How does a small helical protein hold on to a surface built largely from loops? The site before us mixes charged side chains, proline rings and exposed backbone, and a binder has to offer enough in return for the water it displaces.

Our target is a bacterial CoA-binding domain-containing protein: MKVEGTPFSEDIEWILANCKRIAVFGASPKTDRPSYRIMQFLLEKAYEVIPIRPGVKEILGQRCYPNIQEVPGAIDLALIFRRSEEVPPLVEEAIEKGARAIWMQEGIASSEAFQRAKKGGLKAVMDRCIYKQLKARDG

We start from this 82-residue minibinder: NNSPASKEFKKLVKEFYKKYVDDDEELIENLFKNLEGEEKIVEEYLKKFKELIAKGDKGAMAKLLQDLFEEADKIRKEKENQ

Predicted starting complex, target first:
């Protein structure tokens, strides 16, 4: 076996190839927030983006839901833009929904949440920017 | 508007929202501004919110807040039409 890539490389590749419906925790309607810019990019790449945010009707034309359980249909990926210490309960909600993967964005890492996801059979990535990973794959 | 229930509820909502959703105090301030004079609604939702805190059901708390945002928006629109 040749050199495996950087940490999480197999899970990253699987997620980018297999996940289409993405629930976004910490979704913001403010255009200067990383979550807004990354949701915009994902929409441009034809991903289905579902923002999770009570008190906001829509973001980037996508209906917002107050929690992941209220989202109709299956969720492939939970993409998380929340502080590391707040991630574990969100991962529990994603697991309960039947998500296939979790992705903690750049600067967000929770060993507790990661281990919980892996124990549940989910693909899991932490402290990585999905935009940078997509750009690296697609050029 | 400055009732003990309103002050308590606003504090709890700000803490929850900042911790689990986003740091957007302006949004929460506007929510409670739209609920001025609606003490019965505030008391009802505060009671429900406290029950959900005790259960640790953050998803239900977020849903309850969504319902409150929607009710507050309805109240604001009704006042604008008078």
């Amino acid at each position: 076996m040749k050199v495996e890539g950087t940490p999480f490389s197999e899970d990253i590749e699987w997620i980018l190839a297999n996940c289409k419906r993405i629930a976004v925790f910490g979704a913001s309607p403010k255009t200067d927030r990383p979550s807004y810019r990354i949701m915009q990019f994902l929409l441009e790449k034809a991903y289905e983006v579902i923002p999770i945010r009570p008190g906001v009707k829509e973001i980037l034309g996508q209906r917002c839901y107050p929690n992941i359980q209220e989202v109709p249909g299956a969720i492939d990926l939970a993409l998380i833009f929340r502080r590391s210490e707040e991630v574990p309960p969100l991962v529990e909600e994603a697991i309960e929904k039947g998500a296939r993967a979790i992705w903690m964005q750049e600067g967000i890492a929770s060993s507790e949440a990661f281990q919980r996801a892996k124990k549940g059979g989910l693909k899991a990535v932490m402290d990585r920017c999905i935009y940078k990973q997509l750009k690296a794959r697609d050029g | 508007n400055n009732s003990p229930a309103s002050k308590e509820f606003k504090k709890l909502v700000k803490e929850f929202y900042k911790k689990y959703v986003d740091d957007d105090e302006e949004l929460i301030e506007n929510l409670f501004k739209n609920l001025e004079g609606e003490e019965k609604i505030v008391e009802e939702y505060l009671k429900k919110f406290k029950e959900l805190i005790a259960k640790g059901d953050k998803g239900a708390m977020a849903k309850l807040l969504q319902d409150l945002f929607e009710e507050a928006d309805k109240i604001r629109k009704e006042k604008e039409n008078q």

Every structure and outcome here is computed, and none has been measured. Each step makes one replacement in the binder and compares it with the working design, the best version so far.

## Step 1: Phe69His

We begin in the binder's fourth helix, where Phe69 lies against the target's Gly55. For Phe69His, the model expects binding to hold about level.

Histidine keeps that contact, although elsewhere the binder's Tyr17 and Asp22 lose some of their contact with the target's Arg53. Glycine has no side chain, so either flat ring can presumably rest on its backbone. With no clear gain, phenylalanine stays.

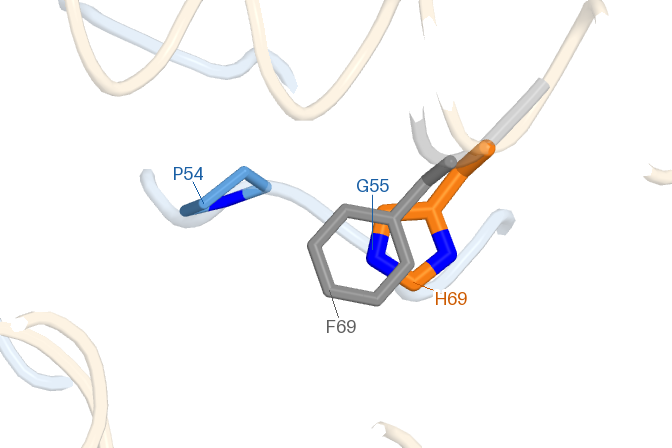
Phe69His near Pro54 and Gly55, with the old side chain gray, the new one orange and the target's residues blue. In every panel, a dashed line is a polar contact in that particular model; a bond that most other predictions lack is treated as absent in the text.

## Step 2: Asp24Trp

Asp24, in the loop after the binder's first helix, forms a salt bridge with the target's Arg53. Given Asp24Trp, the model would expect binding that is greatly diminished.

It can no longer place the binder reliably. Trading a small negative group for a bulky neutral ring probably costs the arginine a partner. We keep aspartate.

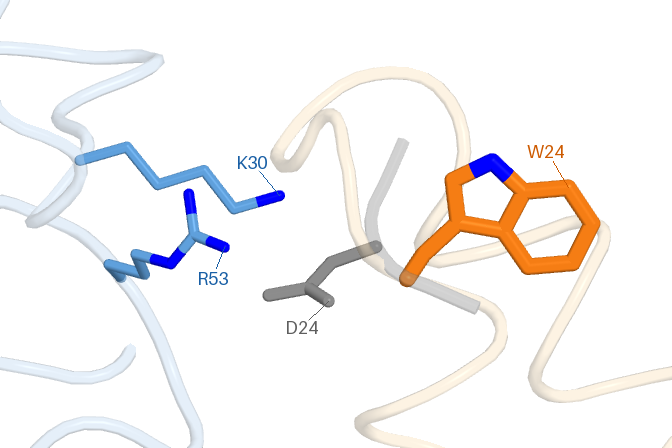
Asp24Trp laid onto the earlier design's pose, with the target's Lys30 and Arg53.

## Step 3: Phe69Met

Back to the ring resting on the target's Gly55, this time with Phe69Met. Predicted binding under this replacement is severely impaired.

No dependable arrangement of the complex emerges. Methionine is hydrophobic but flexible, so perhaps the flat face is what matters here. Phe69 remains.

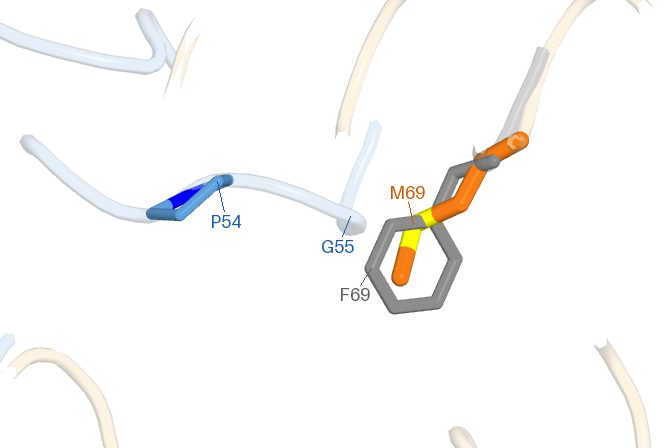
Phe69Met beside the target's Pro54 and Gly55.

## Step 4: Asp24Glu

Now Asp24Glu lengthens the acid that pairs with the target's Arg53. The model expects binding to fall.

Glutamate keeps the salt bridge and lies along the arginine, and the binder's Lys18 gains a backbone hydrogen bond to the target's Arg83. But the binder's Tyr17 loses its hydrogen bond to Arg53, and Asp22 fits less closely. Those losses also appeared in step 1 without penalty, so the explanation is incomplete. Aspartate stays.

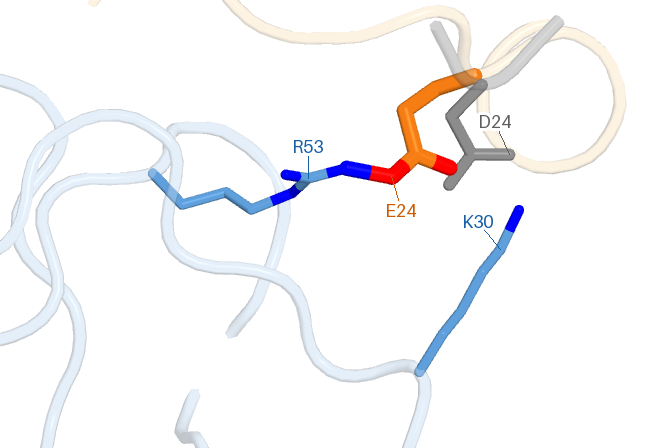
Asp24Glu with the target's Lys30 and Arg53.

## Step 5: Gln66His

Gln66, in the fourth helix, touches the target's Pro54 and Pro66 and hydrogen-bonds to the backbone of Gly55. Given Gln66His, the model would expect improved binding.

The contacts are the same, so they don't explain the gain. One possibility is that a rigid ring fits the prolines better while still supplying the hydrogen bond. His66 enters the working design.

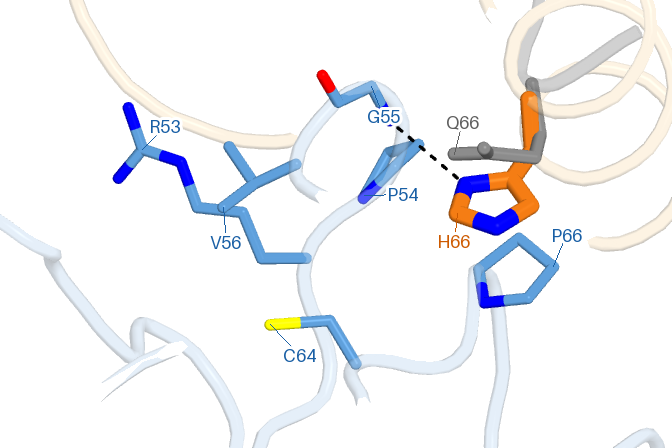
Gln66His among the target's Pro54, Gly55, Val56 and Pro66.

## Step 6: His66Phe

His66Phe changes the ring that touches those prolines and bonds to the target's Gly55. Modelled binding is badly impaired.

The binder's placement becomes uncertain. Phenylalanine is larger and has no side-chain nitrogen for that hydrogen bond, which suggests that a ring alone is not enough. We keep histidine.

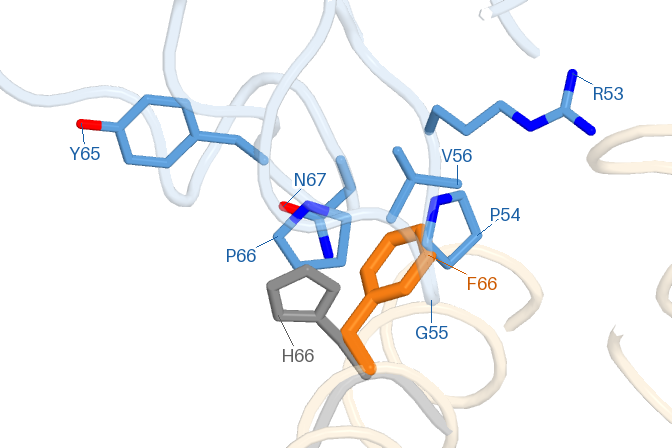
His66Phe laid onto the earlier design's pose, near the target's Pro54, Gly55 and Pro66.

## Step 7: Phe69His

With His66 in place, we revisit Phe69His at the contact with the target's Gly55. The model expects binding to stay about the same.

As before, histidine covers the glycine while the binder's Tyr17 and Asp22 loosen around the target's Arg53. The two rings seem nearly interchangeable, and Phe69 is retained.

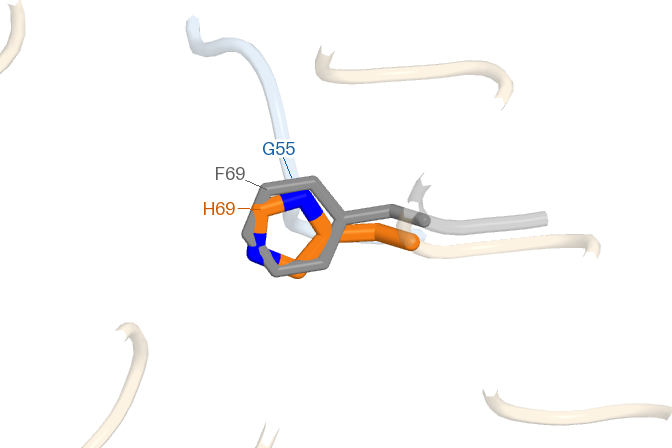
Phe69His against the target's Gly55.

## Step 8: Lys63Tyr

Lys63, also in the fourth helix, lies against the target's Pro66 and Glu70. Given Lys63Tyr, the model would expect much weaker binding.

It finds no trustworthy fit. Lysine offers a slender chain to the proline and a positive charge near the glutamate, and losing that combination may be the cost. Lysine stays.

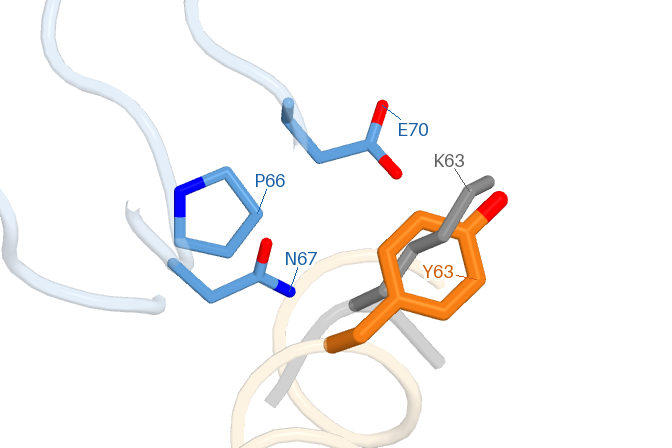
Lys63Tyr near the target's Pro66, Asn67 and Glu70.

## Step 9: Lys63Glu

Lys63Glu reverses the charge beside the target's Pro66 and Glu70. Binding to the target is predicted to be heavily impaired.

Again the complex is poorly defined. Repulsion from Glu70 is a plausible contributor, and we keep Lys63.

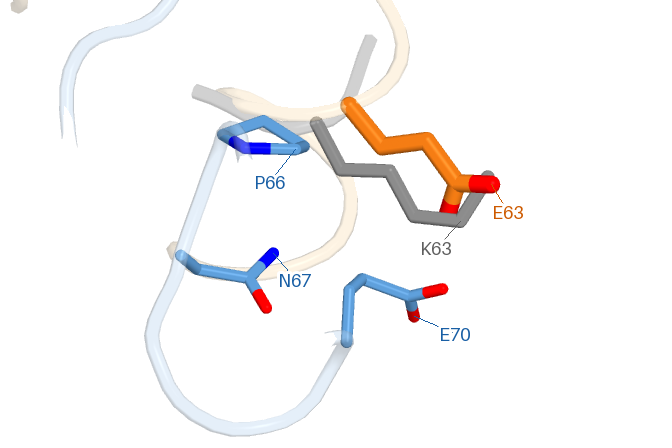
Lys63Glu with the target's Pro66, Asn67 and Glu70.

## Step 10: Phe69Leu

Next, Phe69Leu puts a branched side chain where the ring meets the target's Gly55. The model expects binding to fall steeply.

It cannot settle on a position for the binder. Leucine and methionine both fare poorly while histidine is tolerated, which points to a need for a flat ring. The working design is unchanged.

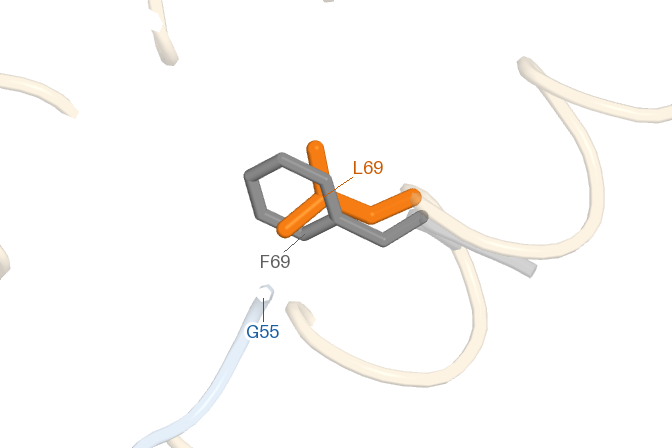
Phe69Leu beside the target's Gly55.

## Step 11: Leu27His

In the binder's second helix, Leu27 only grazes the target's Gly55 and Val56. Given Leu27His, the model would expect stronger binding.

Histidine makes a hydrogen bond to the backbone of Gly55. The likely benefit is that a marginal hydrophobic contact becomes a specific polar one. We carry His27 forward.

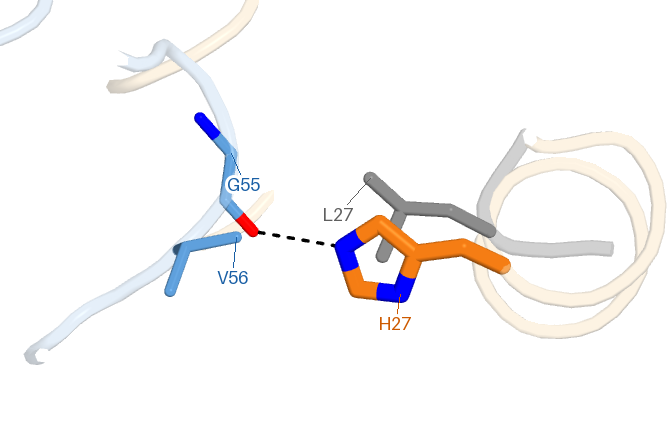
Leu27His near the target's Gly55 and Val56.

## Step 12: Ala62Val

Ala62, in the fourth helix, nestles against the target's Pro54 and Pro66. Under Ala62Val, computed binding is greatly impaired.

No reliable complex is predicted. There is probably too little room by the prolines for valine's branch, which also suits a helix less well. Alanine stays.

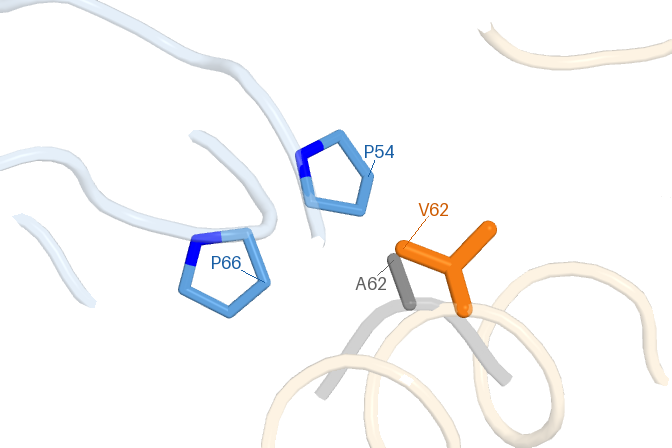
Ala62Val with the target's Pro54 and Pro66.

## Step 13: Lys63Ile

We return to the lysine against the target's Pro66 and Glu70. For Lys63Ile, the model expects binding to drop sharply.

Isoleucine touches both residues and reaches the target's Asn67 as well. Extra contact apparently cannot make up for the missing positive charge, so Lys63 remains.

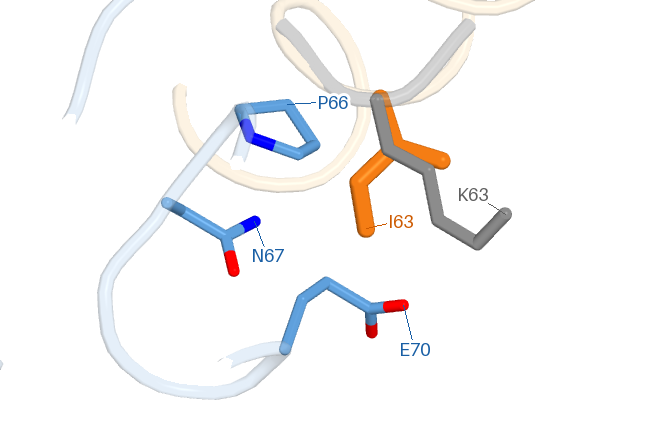
Lys63Ile among the target's Pro66, Asn67 and Glu70.

## Step 14: Gly59Asn

Gly59, early in the fourth helix, hydrogen-bonds through its backbone to the target's Asn67. Given Gly59Asn, the model would expect improved binding.

The backbone bond survives, and the new side chain rests against Asn67. Next door, the binder's Lys58 gains a salt bridge with the target's Glu93. Both additions may help anchor this end of the helix. Asn59 joins His27 and His66 in the working design.

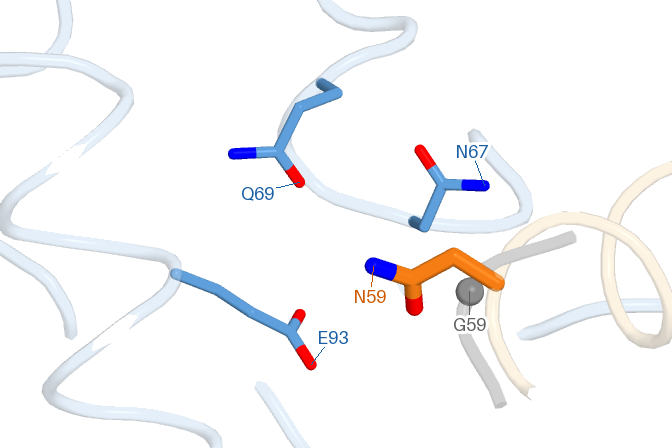
Gly59Asn near the target's Asn67, Gln69 and Glu93.

## Step 15: Lys63Phe

Lys63Phe offers an aromatic ring in place of the lysine at the target's Pro66 and Glu70. Predicted binding is strongly impaired.

The ring touches both, but the binder's Tyr17 slips off the target's Pro54. As with tyrosine and isoleucine, the lost charge is a likely cause. We keep lysine.

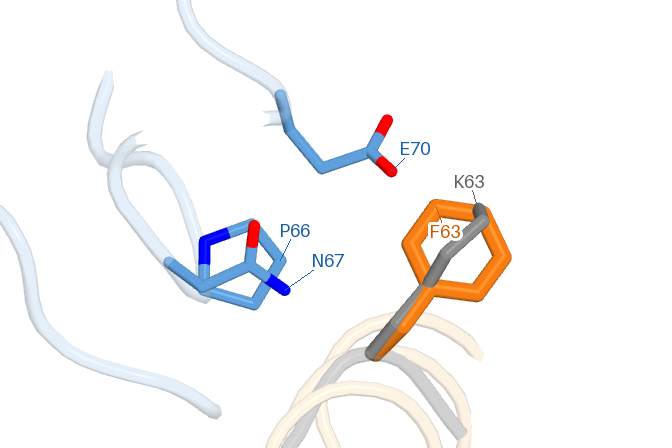
Lys63Phe beside the target's Pro66, Asn67 and Glu70.

## Step 16: Lys63Glu

We try Lys63Glu again, by the target's Pro66 and Glu70, now with His27 and Asn59 present. The model expects binding to fall a long way.

Glutamate keeps both contacts and hydrogen-bonds to the target's Asn67, while the binder's Asn59 bonds to the target's Glu93. However, the new negative charge sits close to Glu70, and the binder's Tyr17 stops resting on the target's Pro54. Every replacement tried here removes the positive charge, the simplest shared explanation. Lys63 stays.

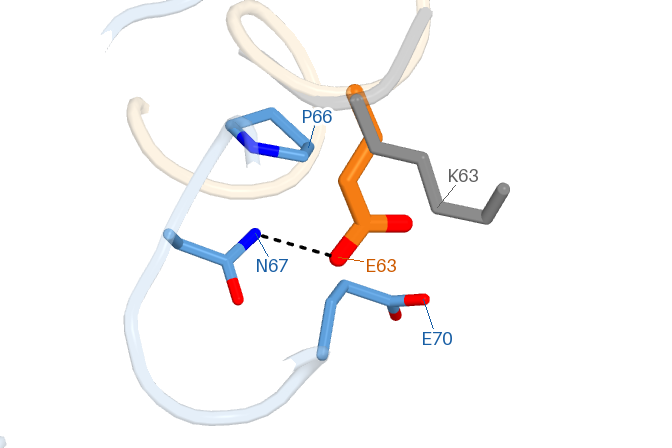
Lys63Glu near the target's Pro66, Asn67 and Glu70.

## Step 17: His66Gln

His66 touches the target's Pro54 and Pro66 and bonds to the Gly55 backbone. Given His66Gln, which restores the starting residue, the model would expect greatly diminished binding.

Glutamine bonds to the backbone of both Gly55 and Val56 and still touches Pro66, but it leaves Pro54. Histidine's advantage seems to lie in combining a compact ring with a hydrogen bond, and we retain it.

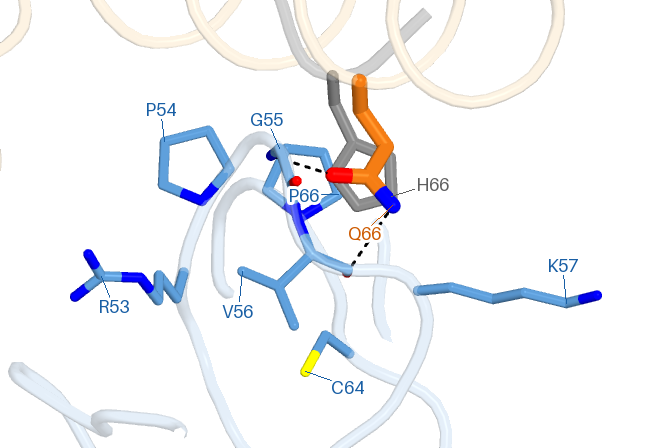
His66Gln among the target's Pro54, Gly55, Val56 and Pro66.

## Step 18: Val21Tyr

Val21, at the end of the first helix, sits against the target's Arg53 and Pro54. Under Val21Tyr, modelled binding is impaired.

Tyrosine keeps these contacts and extends to the target's Arg82. Hydrogen bonds appear from the binder's Lys19 backbone and Asn59 to the target's Arg83 and Glu93, respectively. Yet the binder's Asp22 loses its salt bridge with Arg53, perhaps because the larger ring shifts the loop. Valine stays.

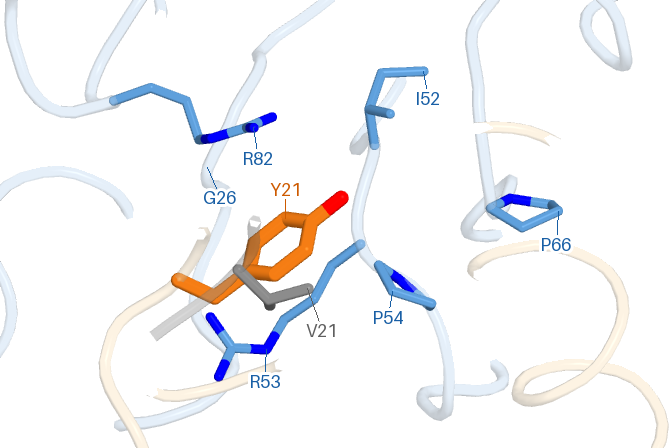
Val21Tyr with the target's Arg53, Pro54 and Arg82.

## Step 19: Tyr17Leu

Tyr17, in the first helix, rests on the target's Pro54 and hydrogen-bonds to its backbone. For Tyr17Leu, the model expects binding to fall.

Leucine cannot make that bond and hardly reaches the proline. The binder's Tyr20 now lies against the target's Pro54 and Arg82 but gives up its backbone bond to Arg82, and the binder's Asp23 backbone bonds to the target's Lys30. Meanwhile, the binder's Val21 leaves Pro54 and Asp22 loses its salt bridge to Arg53. Tyrosine probably holds this patch in register, and we keep it.

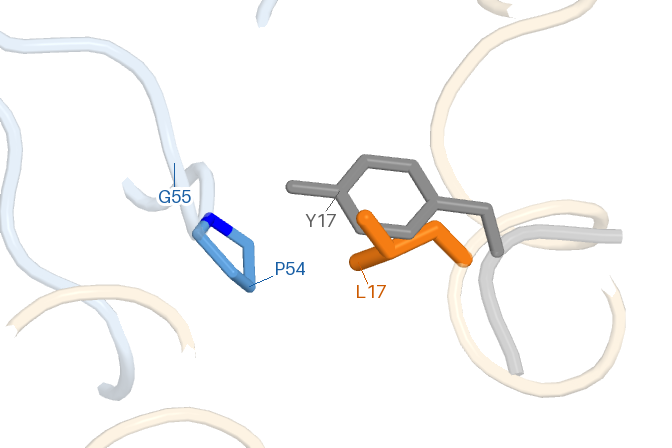
Tyr17Leu near the target's Pro54 and Gly55.

## What the target asks of a binder

The best design comes from step 14 and carries Leu27His, Gly59Asn and Gln66His: NNSPASKEFKKLVKEFYKKYVDDDEEHIENLFKNLEGEEKIVEEYLKKFKELIAKGDKNAMAKLLHDLFEEADKIRKEKENQ

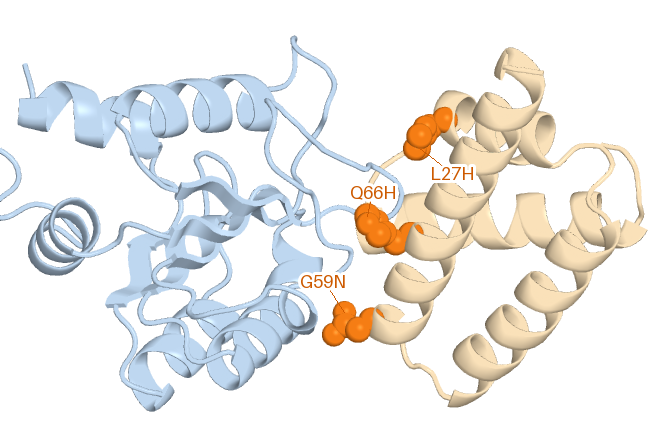
The whole final complex, with the target pale blue, the binder pale orange and the side chains that differ from the start as orange spheres.

Its interface is modelled with confidence, and its predicted binding is far better than at the start, although the binder's Lys77 sits near a like charge, the target's Lys57.

At the centre, the predictions favor side chains that fit the target's Pro54, Gly55 and Pro66 and meet the exposed backbone there. On the binder, that means tyrosine at 17 and histidines at 27 and 66 for hydrogen bonds, compact valine at 21 and alanine at 62, and a flat ring, phenylalanine or histidine, at 69.

Around that centre, they favor matched charges and polar contacts. The binder's Asp22 and Asp24 face the target's Arg53, with Asp22 also reaching Arg33. At the other edge, the binder's Lys58 pairs with the target's Glu93, Asn59 meets Asn67, and Lys63 lies by Glu70.

The predictions argue against extra bulk at binder positions 21, 24 and 62, aliphatic chains at 17 and 69, a ring that cannot hydrogen-bond at 66, and a neutral or acidic residue at 63. Added contacts alone are a poor guide, since the predictions favor them only where the existing fit and charge pairing survive.